Substitutions in a minibinder against a thioredoxin-like protein

The target is a thioredoxin-like fold domain-containing protein from Burkholderiales.

Target sequence: MAPATPTALPTPASLRGAAQAAAALGEPLVVMTTLAGCPYCDLVRNHHLLPMRRAGQVQAVQIDTRDRASNLQGFHGETTTPAEQAGVWKARFTPTVLFLGPQGQELAERLVGVAVADFYGEYLDTRLQEARKRLR

Starting binder sequence: SARVADILFNIRLAMQRAFADLPPDEDPEEFFDDVKTALRQNAKPEDQPAMLRTVRRDYRQLLREYRRRLQ

A model of the two together, with the target as the first chain:
Amino acid sequence: MAPATPTALPTPASLRGAAQAAAALGEPLVVMTTLAGCPYCDLVRNHHLLPMRRAGQVQAVQIDTRDRASNLQGFHGETTTPAEQAGVWKARFTPTVLFLGPQGQELAERLVGVAVADFYGEYLDTRLQEARKRLR
Amino acid sequence: SARVADILFNIRLAMQRAFADLPPDEDPEEFFDDVKTALRQNAKPEDQPAMLRTVRRDYRQLLREYRRRLQ
Repeated sequence: MAPATPTALPTPASLRGAAQAAAALGEPLVVMTTLAGCPYCDLVRNHHLLPMRRAGQVQAVQIDTRDRASNLQGFHGETTTPAEQAGVWKARFTPTVLFLGPQGQELAERLVGVAVADFYGEYLDTRLQEARKRLR
Repeated sequence: SARVADILFNIRLAMQRAFADLPPDEDPEEFFDDVKTALRQNAKPEDQPAMLRTVRRDYRQLLREYRRRLQ
């Protein structure tokens, strides 16, 4: 059954697994850091990442920067949490959007914040193109 | 301009939210690096020096308030 709120991206059980599955498609794993009560997280998710994901144009997941309870498999098999992993990435400013390869390497410059929504789609497209080239 | 004001307003809101939830074991200065990156990615280069001065002033105000709440 689909999630009760269609305005959420999936949170992966495994970053390594999700990134490897994306790389098998020639795609980066796109990770958005998010937090409850973050309107620009909602904007990026609802206006960009969810529509693109539904269209098969992006392999996108989310990580809640305050979630210290859920187990998350990291890129080297380690057990971590979403909050810990956001700390490792220094990505606690939400939304931050990362473009990751199958070993967790950043394939394009991350996007930090949303101050001008008009250009955000263009920034995403540019980063996706760059990341795809590096996966070839 | 309206774009500059909108960017500054949104950065201040993001900082307020981040300080409200900042864990006591995290270095606030590392958080400010993200703020600078957000400014660079979203503002015209010619506007960035003056905008950074405003953002840094706001950051220092919020940091002082955060530290008082911890005491």

All structures and binding changes here are computed, and none has been checked by experiment.

Q: Could Ile7→Val cost the binder some of its grip on the target?

A: No, the predicted grip stays about the same. Neither design can be placed reliably on the target, so this first-helix substitution has no contacts to interpret. The starting design remains the parent, the best design so far, from which each candidate is made.

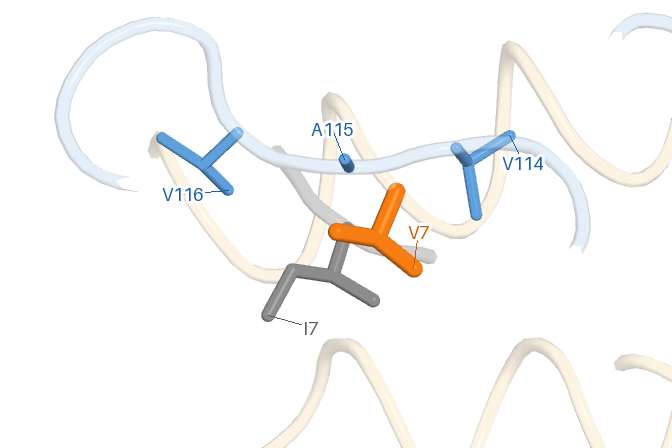
Ile7→Val near target Val114, Ala115 and Val116, with the old side chain gray, the new one orange and target residues blue. These views use one predicted model apiece and draw its polar contacts as dashes; the description keeps to bonds found in a majority of the models.

Q: Is the Arg17→Ala/Ala38→Lys candidate worth pursuing for binding?

A: No, it is predicted to bind worse and is dropped. It alters both the first and second helices, but its placement is still uncertain, and neither substitution can be singled out.

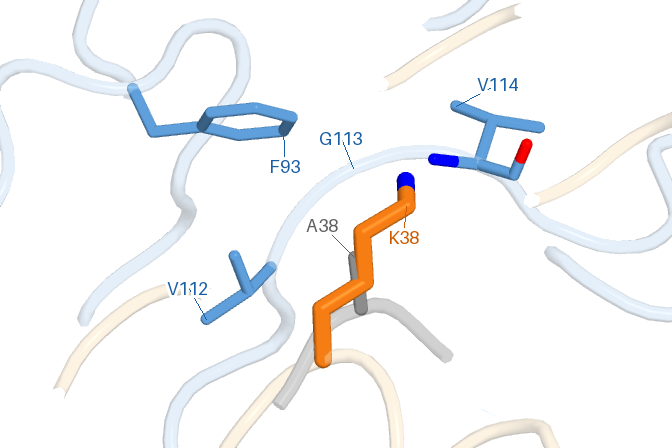
Ala38→Lys near target Phe93, Val112, Gly113 and Val114.

Q: Suppose Glu26→Arg/Asn42→Arg is introduced. What happens to binding?

A: Predicted binding decreases, and the parent stays. The binder gains positive charge in a loop and in its second helix, but there are no dependable contacts to explain the loss.

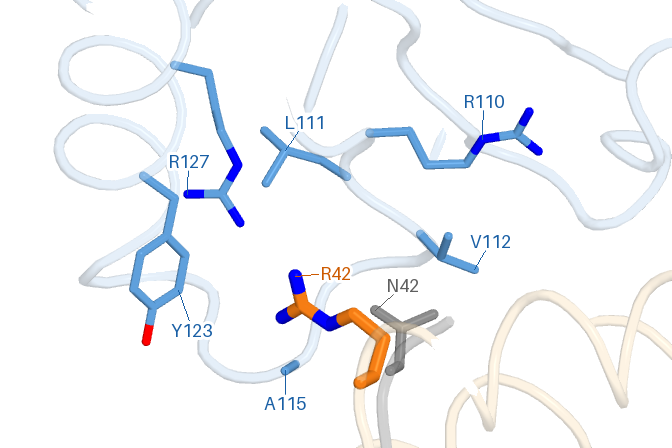
Asn42→Arg near target Arg110, Leu111, Tyr123 and Arg127, with the old binder laid onto the new pose.

Q: Should Asp6→Pro/Asp34→Leu be considered a downgrade from the parent?

A: No, it is predicted to be essentially a lateral move, and it is not kept. Removing an acidic side chain from each of the first two helices leaves the binding arrangement unresolved.

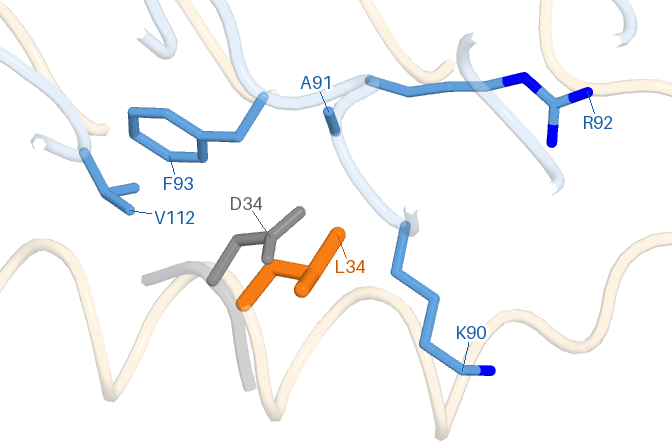
Asp34→Leu near target Lys90, Arg92, Phe93 and Val112.

Q: The bar is a binder at least as good as the parent. Does Phe31→Val clear it?

A: Yes, its predicted binding far surpasses the parent's, and it becomes the new parent. The binder now takes a definite position on the target, yet Val31, in its second helix, makes no consistent contact there. The benefit is probably indirect: the bulky ring may have hindered the helices from packing or approaching the target.

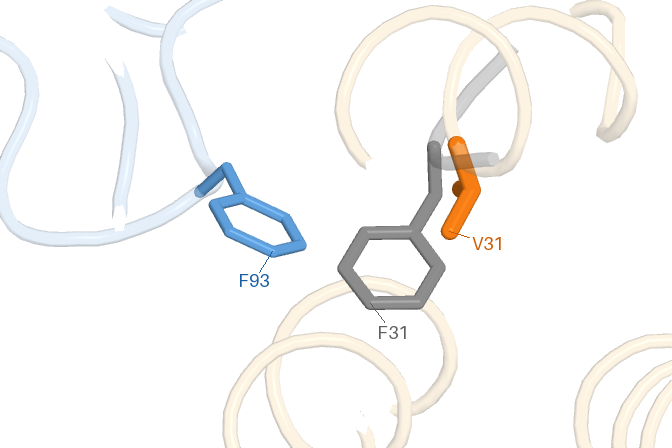
Phe31→Val shown with target Phe93.

Q: Could Ile11→Leu/Gln41→His weaken the binder's hold?

A: Yes, the predicted hold loosens greatly, and the candidate is dropped. In the first helix, Ile11 only grazes target Phe93 and Val114, and Leu11 makes no lasting contact. In the second, Gln41 hydrogen-bonds to the backbone of target Arg110 and Val112. His41 instead lies against target Leu111 and Tyr123, bonding to the latter through its own backbone.

Binder Asn42 also loses its hydrogen bond to target Val112, and binder Pro23 leaves target Arg92. Glutamine's amide, both donor and acceptor, plausibly suits this exposed loop backbone better than a ring does, although Leu11 may share the blame.

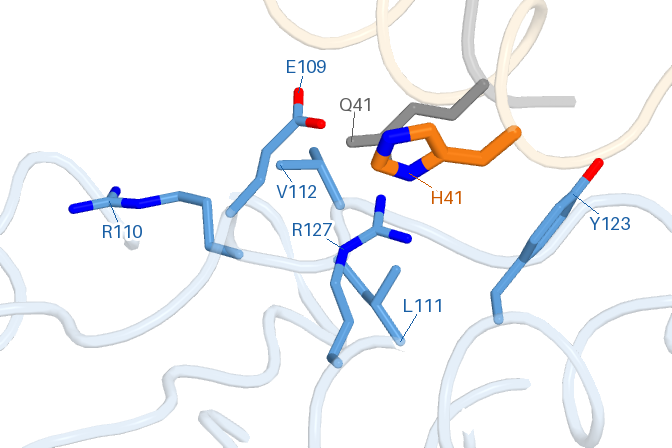
Gln41→His near target Arg110, Leu111, Val112 and Tyr123.

Q: Is Ala38→Met worth pursuing for binding?

A: Yes, it is predicted to bind far better and is carried forward. From the second helix, Ala38 reaches only target Val112, whereas Met38 spreads across target Phe93, Val112, Gly113, Val114 and Ala115. The long, flexible side chain appears to fill a hydrophobic space that alanine leaves open.

The first helix's contacts shift too. Binder Arg3 meets target Phe119, binder Ala18 meets target Phe93, and binder Asn10 hydrogen-bonds to the backbone of target Ala115. In exchange, binder Asp6 loses its hydrogen bond to target Tyr40, and binder Asp21 its packing and salt bridge with target Arg66.

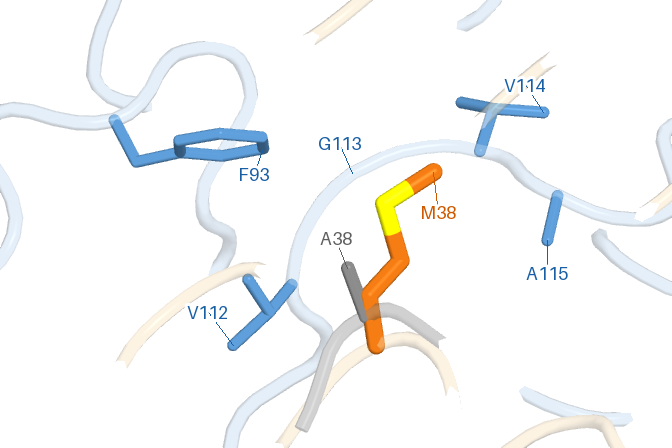
Ala38→Met near target Phe93 and Val112 through Ala115.

Q: What happens to binding if Gln41→Trp is introduced?

A: Predicted binding drops sharply, so Gln41 stays. The glutamine rests against target Glu109 and hydrogen-bonds both to it and to the backbone of target Arg110 and Val112. With tryptophan, the binder can no longer be placed reliably. A large indole probably cannot reproduce those bonds, which fits the earlier histidine result.

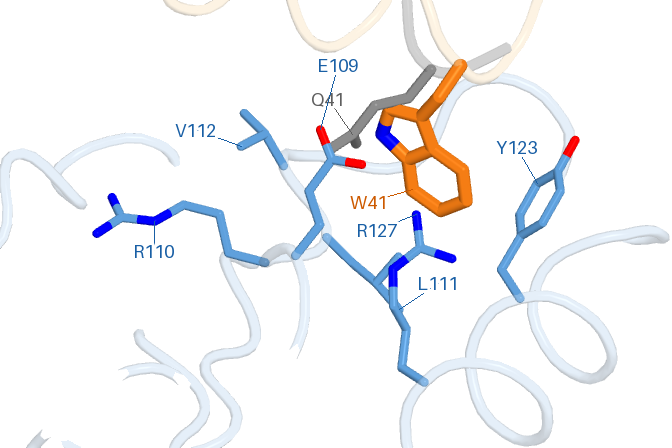
Gln41→Trp near target Glu109, Arg110, Val112 and Tyr123.

Q: Does Pro23→Gln/Val35→Phe/Met38→Tyr count as a downgrade?

A: Yes, it is a large predicted downgrade and is discarded. In the parent, loop residue Pro23 touches target Arg66, while Val35 and Met38 of the second helix both press on target Phe93. The candidate has no settled position on the target. Two new aromatic rings may overcrowd that patch, but the substitutions' effects cannot be separated.

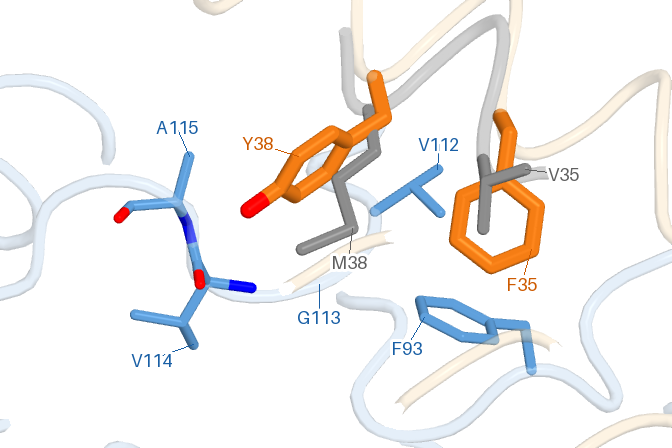
Val35→Phe/Met38→Tyr near target Phe93 and Val112 through Ala115.

Q: Does Glu26→Lys give a binder at least as good as the parent?

A: No, its predicted binding falls far short, and Glu26 is retained. This loop glutamate forms salt bridges with target Arg66 and Arg92. Lysine still lies against target Arg92, but now sets one positive charge beside another, so attraction likely turns to repulsion. Target Arg66 also loses binder Pro23, and its new salt bridge with binder Asp21 does not make up the difference.

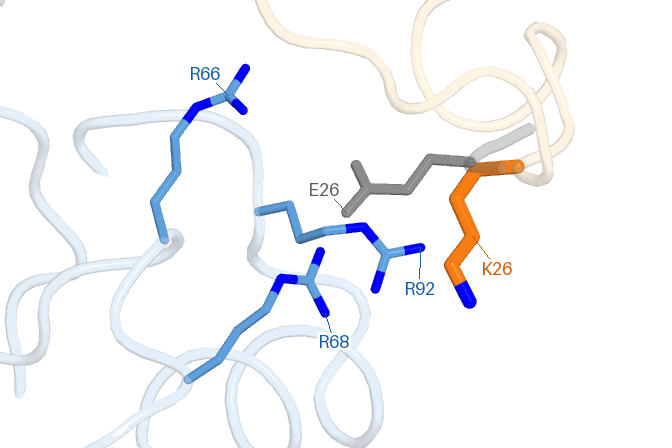
Glu26→Lys near target Arg66, Arg68 and Arg92.

Q: Could Ile7→Leu cost the binder some grip?

A: Yes, the modelled grip loosens greatly, and the parent stands. Ile7 sits against target Val116, while Leu7 meets target Ala115 instead. Farther away, target Arg66 gains a salt bridge with binder Asp21 but loses its bridge with binder Glu26 and its contact with binder Pro23.

The two side chains are the same size, so shape is the likely cause. Branching close to the backbone may matter. Valine shares that feature, but its neutral result in a poorly placed binder is weak evidence.

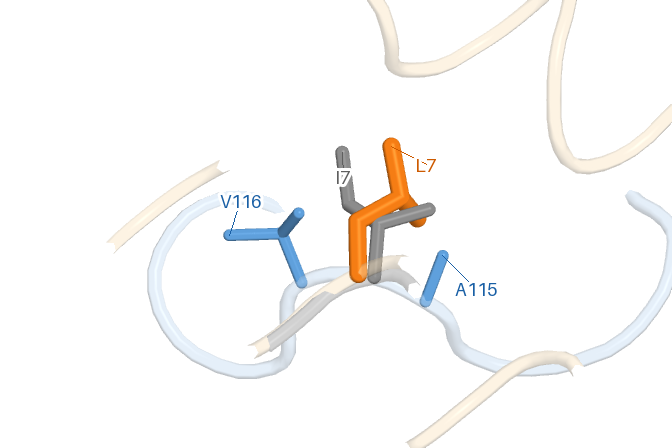
Ile7→Leu near target Ala115 and Val116.

Q: Is the Asp34→Met candidate worth taking further?

A: No, it is predicted to bind worse and is set aside. Both side chains reach from the second helix to target Phe93 and Val112, so the extra hydrophobic surface finds no new partner. Target Arg66 again trades binder Pro23 and Glu26 for a salt bridge with binder Asp21, which leaves target Leu35. Despite its nonpolar neighbours, binder position 34 may prefer a short polar residue.

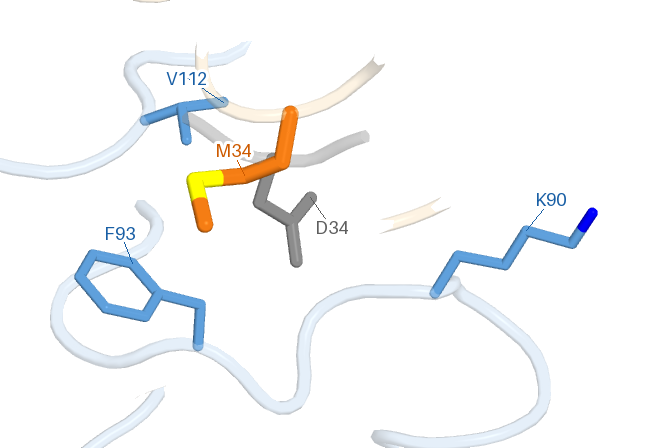
Asp34→Met near target Lys90, Phe93 and Val112.

Q: Suppose Asp21→His/Pro23→Asp is introduced. How does binding respond?

A: Predicted binding increases, and this candidate becomes the parent. At the end of the first helix, His21 behaves like Asp21, touching target Leu35 and hydrogen-bonding through its own backbone to target Arg66. In the loop, Pro23 merely rests on target Arg66, whereas Asp23 forms salt bridges with target Arg66 and Arg68. A better charge match is a plausible reason, although neither substitution is tested alone.

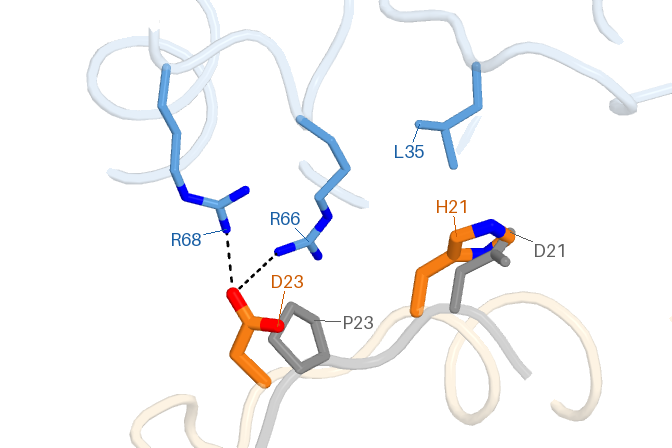
Asp21→His/Pro23→Asp near target Leu35, Arg66 and Arg68.

Q: Should Asp6→Leu/Arg17→Gln/Asp34→Asn be regarded as a step down from the parent?

A: No, it is a predicted upgrade, and all three are carried forward. Asp6 only brushes target Ala115, and Leu6 is similarly peripheral beside target Ala115 and Val116. Gln17 keeps the arginine's contact with target Cys38 and adds hydrogen bonds to the backbone and side chain of target Thr94. Asn34 stays against target Phe93 and Val112 and adds a hydrogen bond to the backbone of target Lys90. Binder Asn42 loses contact with target Val116.

The new amides may help by satisfying polar groups along the target loop, but the gain belongs to the set as a whole.

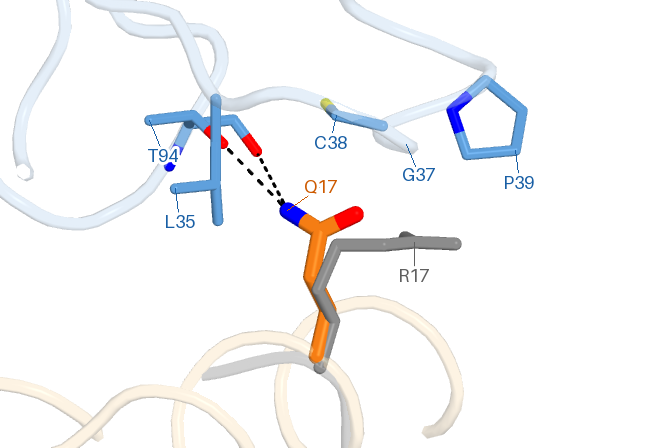
Arg17→Gln near target Leu35, Cys38, Pro39 and Thr94.

Q: With the parent as the bar, does Asn34→Leu clear it?

A: No, it falls far short in predicted binding, so Asn34 stays. Leucine still touches target Phe93 and Val112, but its side chain cannot hydrogen-bond to the backbone of target Lys90. Binder Gln17 shifts from target Cys38 to Phe93, binder Val35 leaves target Phe93, and binder Glu26 loses its salt bridge with target Arg66.

Like the methionine result, this suggests that a short polar side chain helps seat the helix. The earlier Leu34, paired with Pro6, may have shown no cost because that binder had no settled interface to disturb.

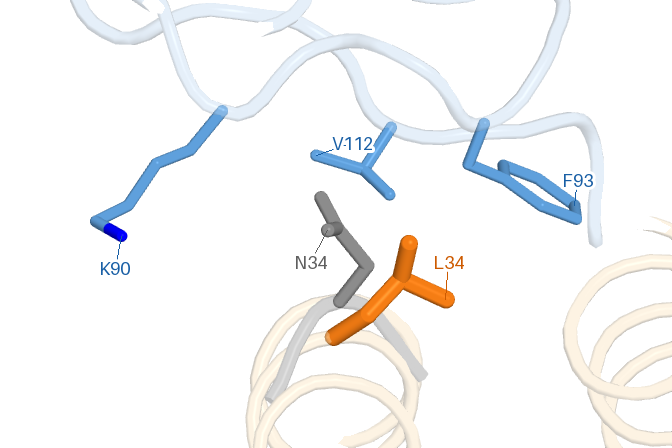
Asn34→Leu near target Lys90, Phe93 and Val112.

Q: Could His21→Trp loosen the binder's grip?

A: No, the predicted grip stays much as before, and the parent is kept. His21 lies against target Leu35, and Trp21 reaches target Arg66 as well. The larger ring adds contact without evident benefit.

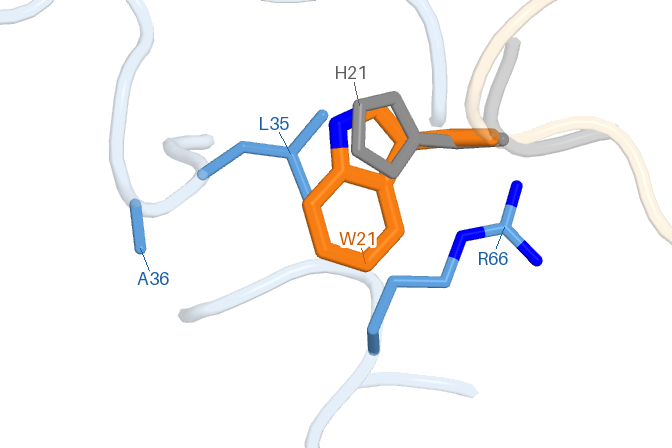
His21→Trp near target Leu35, Ala36 and Arg66.

The best design overall carries Asp6→Leu/Arg17→Gln/Asp21→His/Pro23→Asp/Phe31→Val/Asp34→Asn/Ala38→Met. It is predicted to bind far better than the start, with a confidently modelled interface.

Final binder sequence: SARVALILFNIRLAMQQAFAHLDPDEDPEEVFDNVKTMLRQNAKPEDQPAMLRTVRRDYRQLLREYRRRLQ

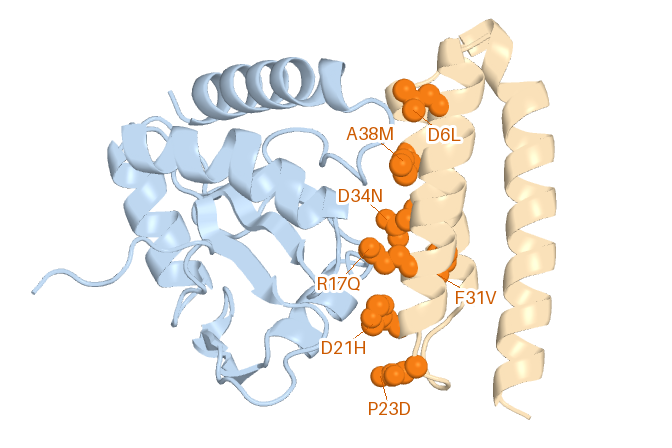
The whole final complex, with the target pale blue, the binder pale orange and side chains that differ from the start as orange spheres.

Against this target, the predictions favor a closely fitted hydrophobic centre on target Phe93 and the Val112 to Val116 loop. The binder supplies it with a flexible Met38, small residues at Ala14, Ala18 and Val35, and isoleucine rather than leucine at position 7. Valine is preferred to phenylalanine at binder position 31, probably for indirect reasons.

Around that centre, they favor amides that hydrogen-bond to the target's backbone: binder Asn10, Gln17, Asn34 and Gln41, with the most direct evidence for the last two. They also favor acidic residues at binder positions 23 and 26, facing target Arg66, Arg68 and Arg92. They argue against positive charge at binder position 26, hydrophobic replacements at 34, rings at 41 and, less certainly, aromatic bulk at 35 and 38 together.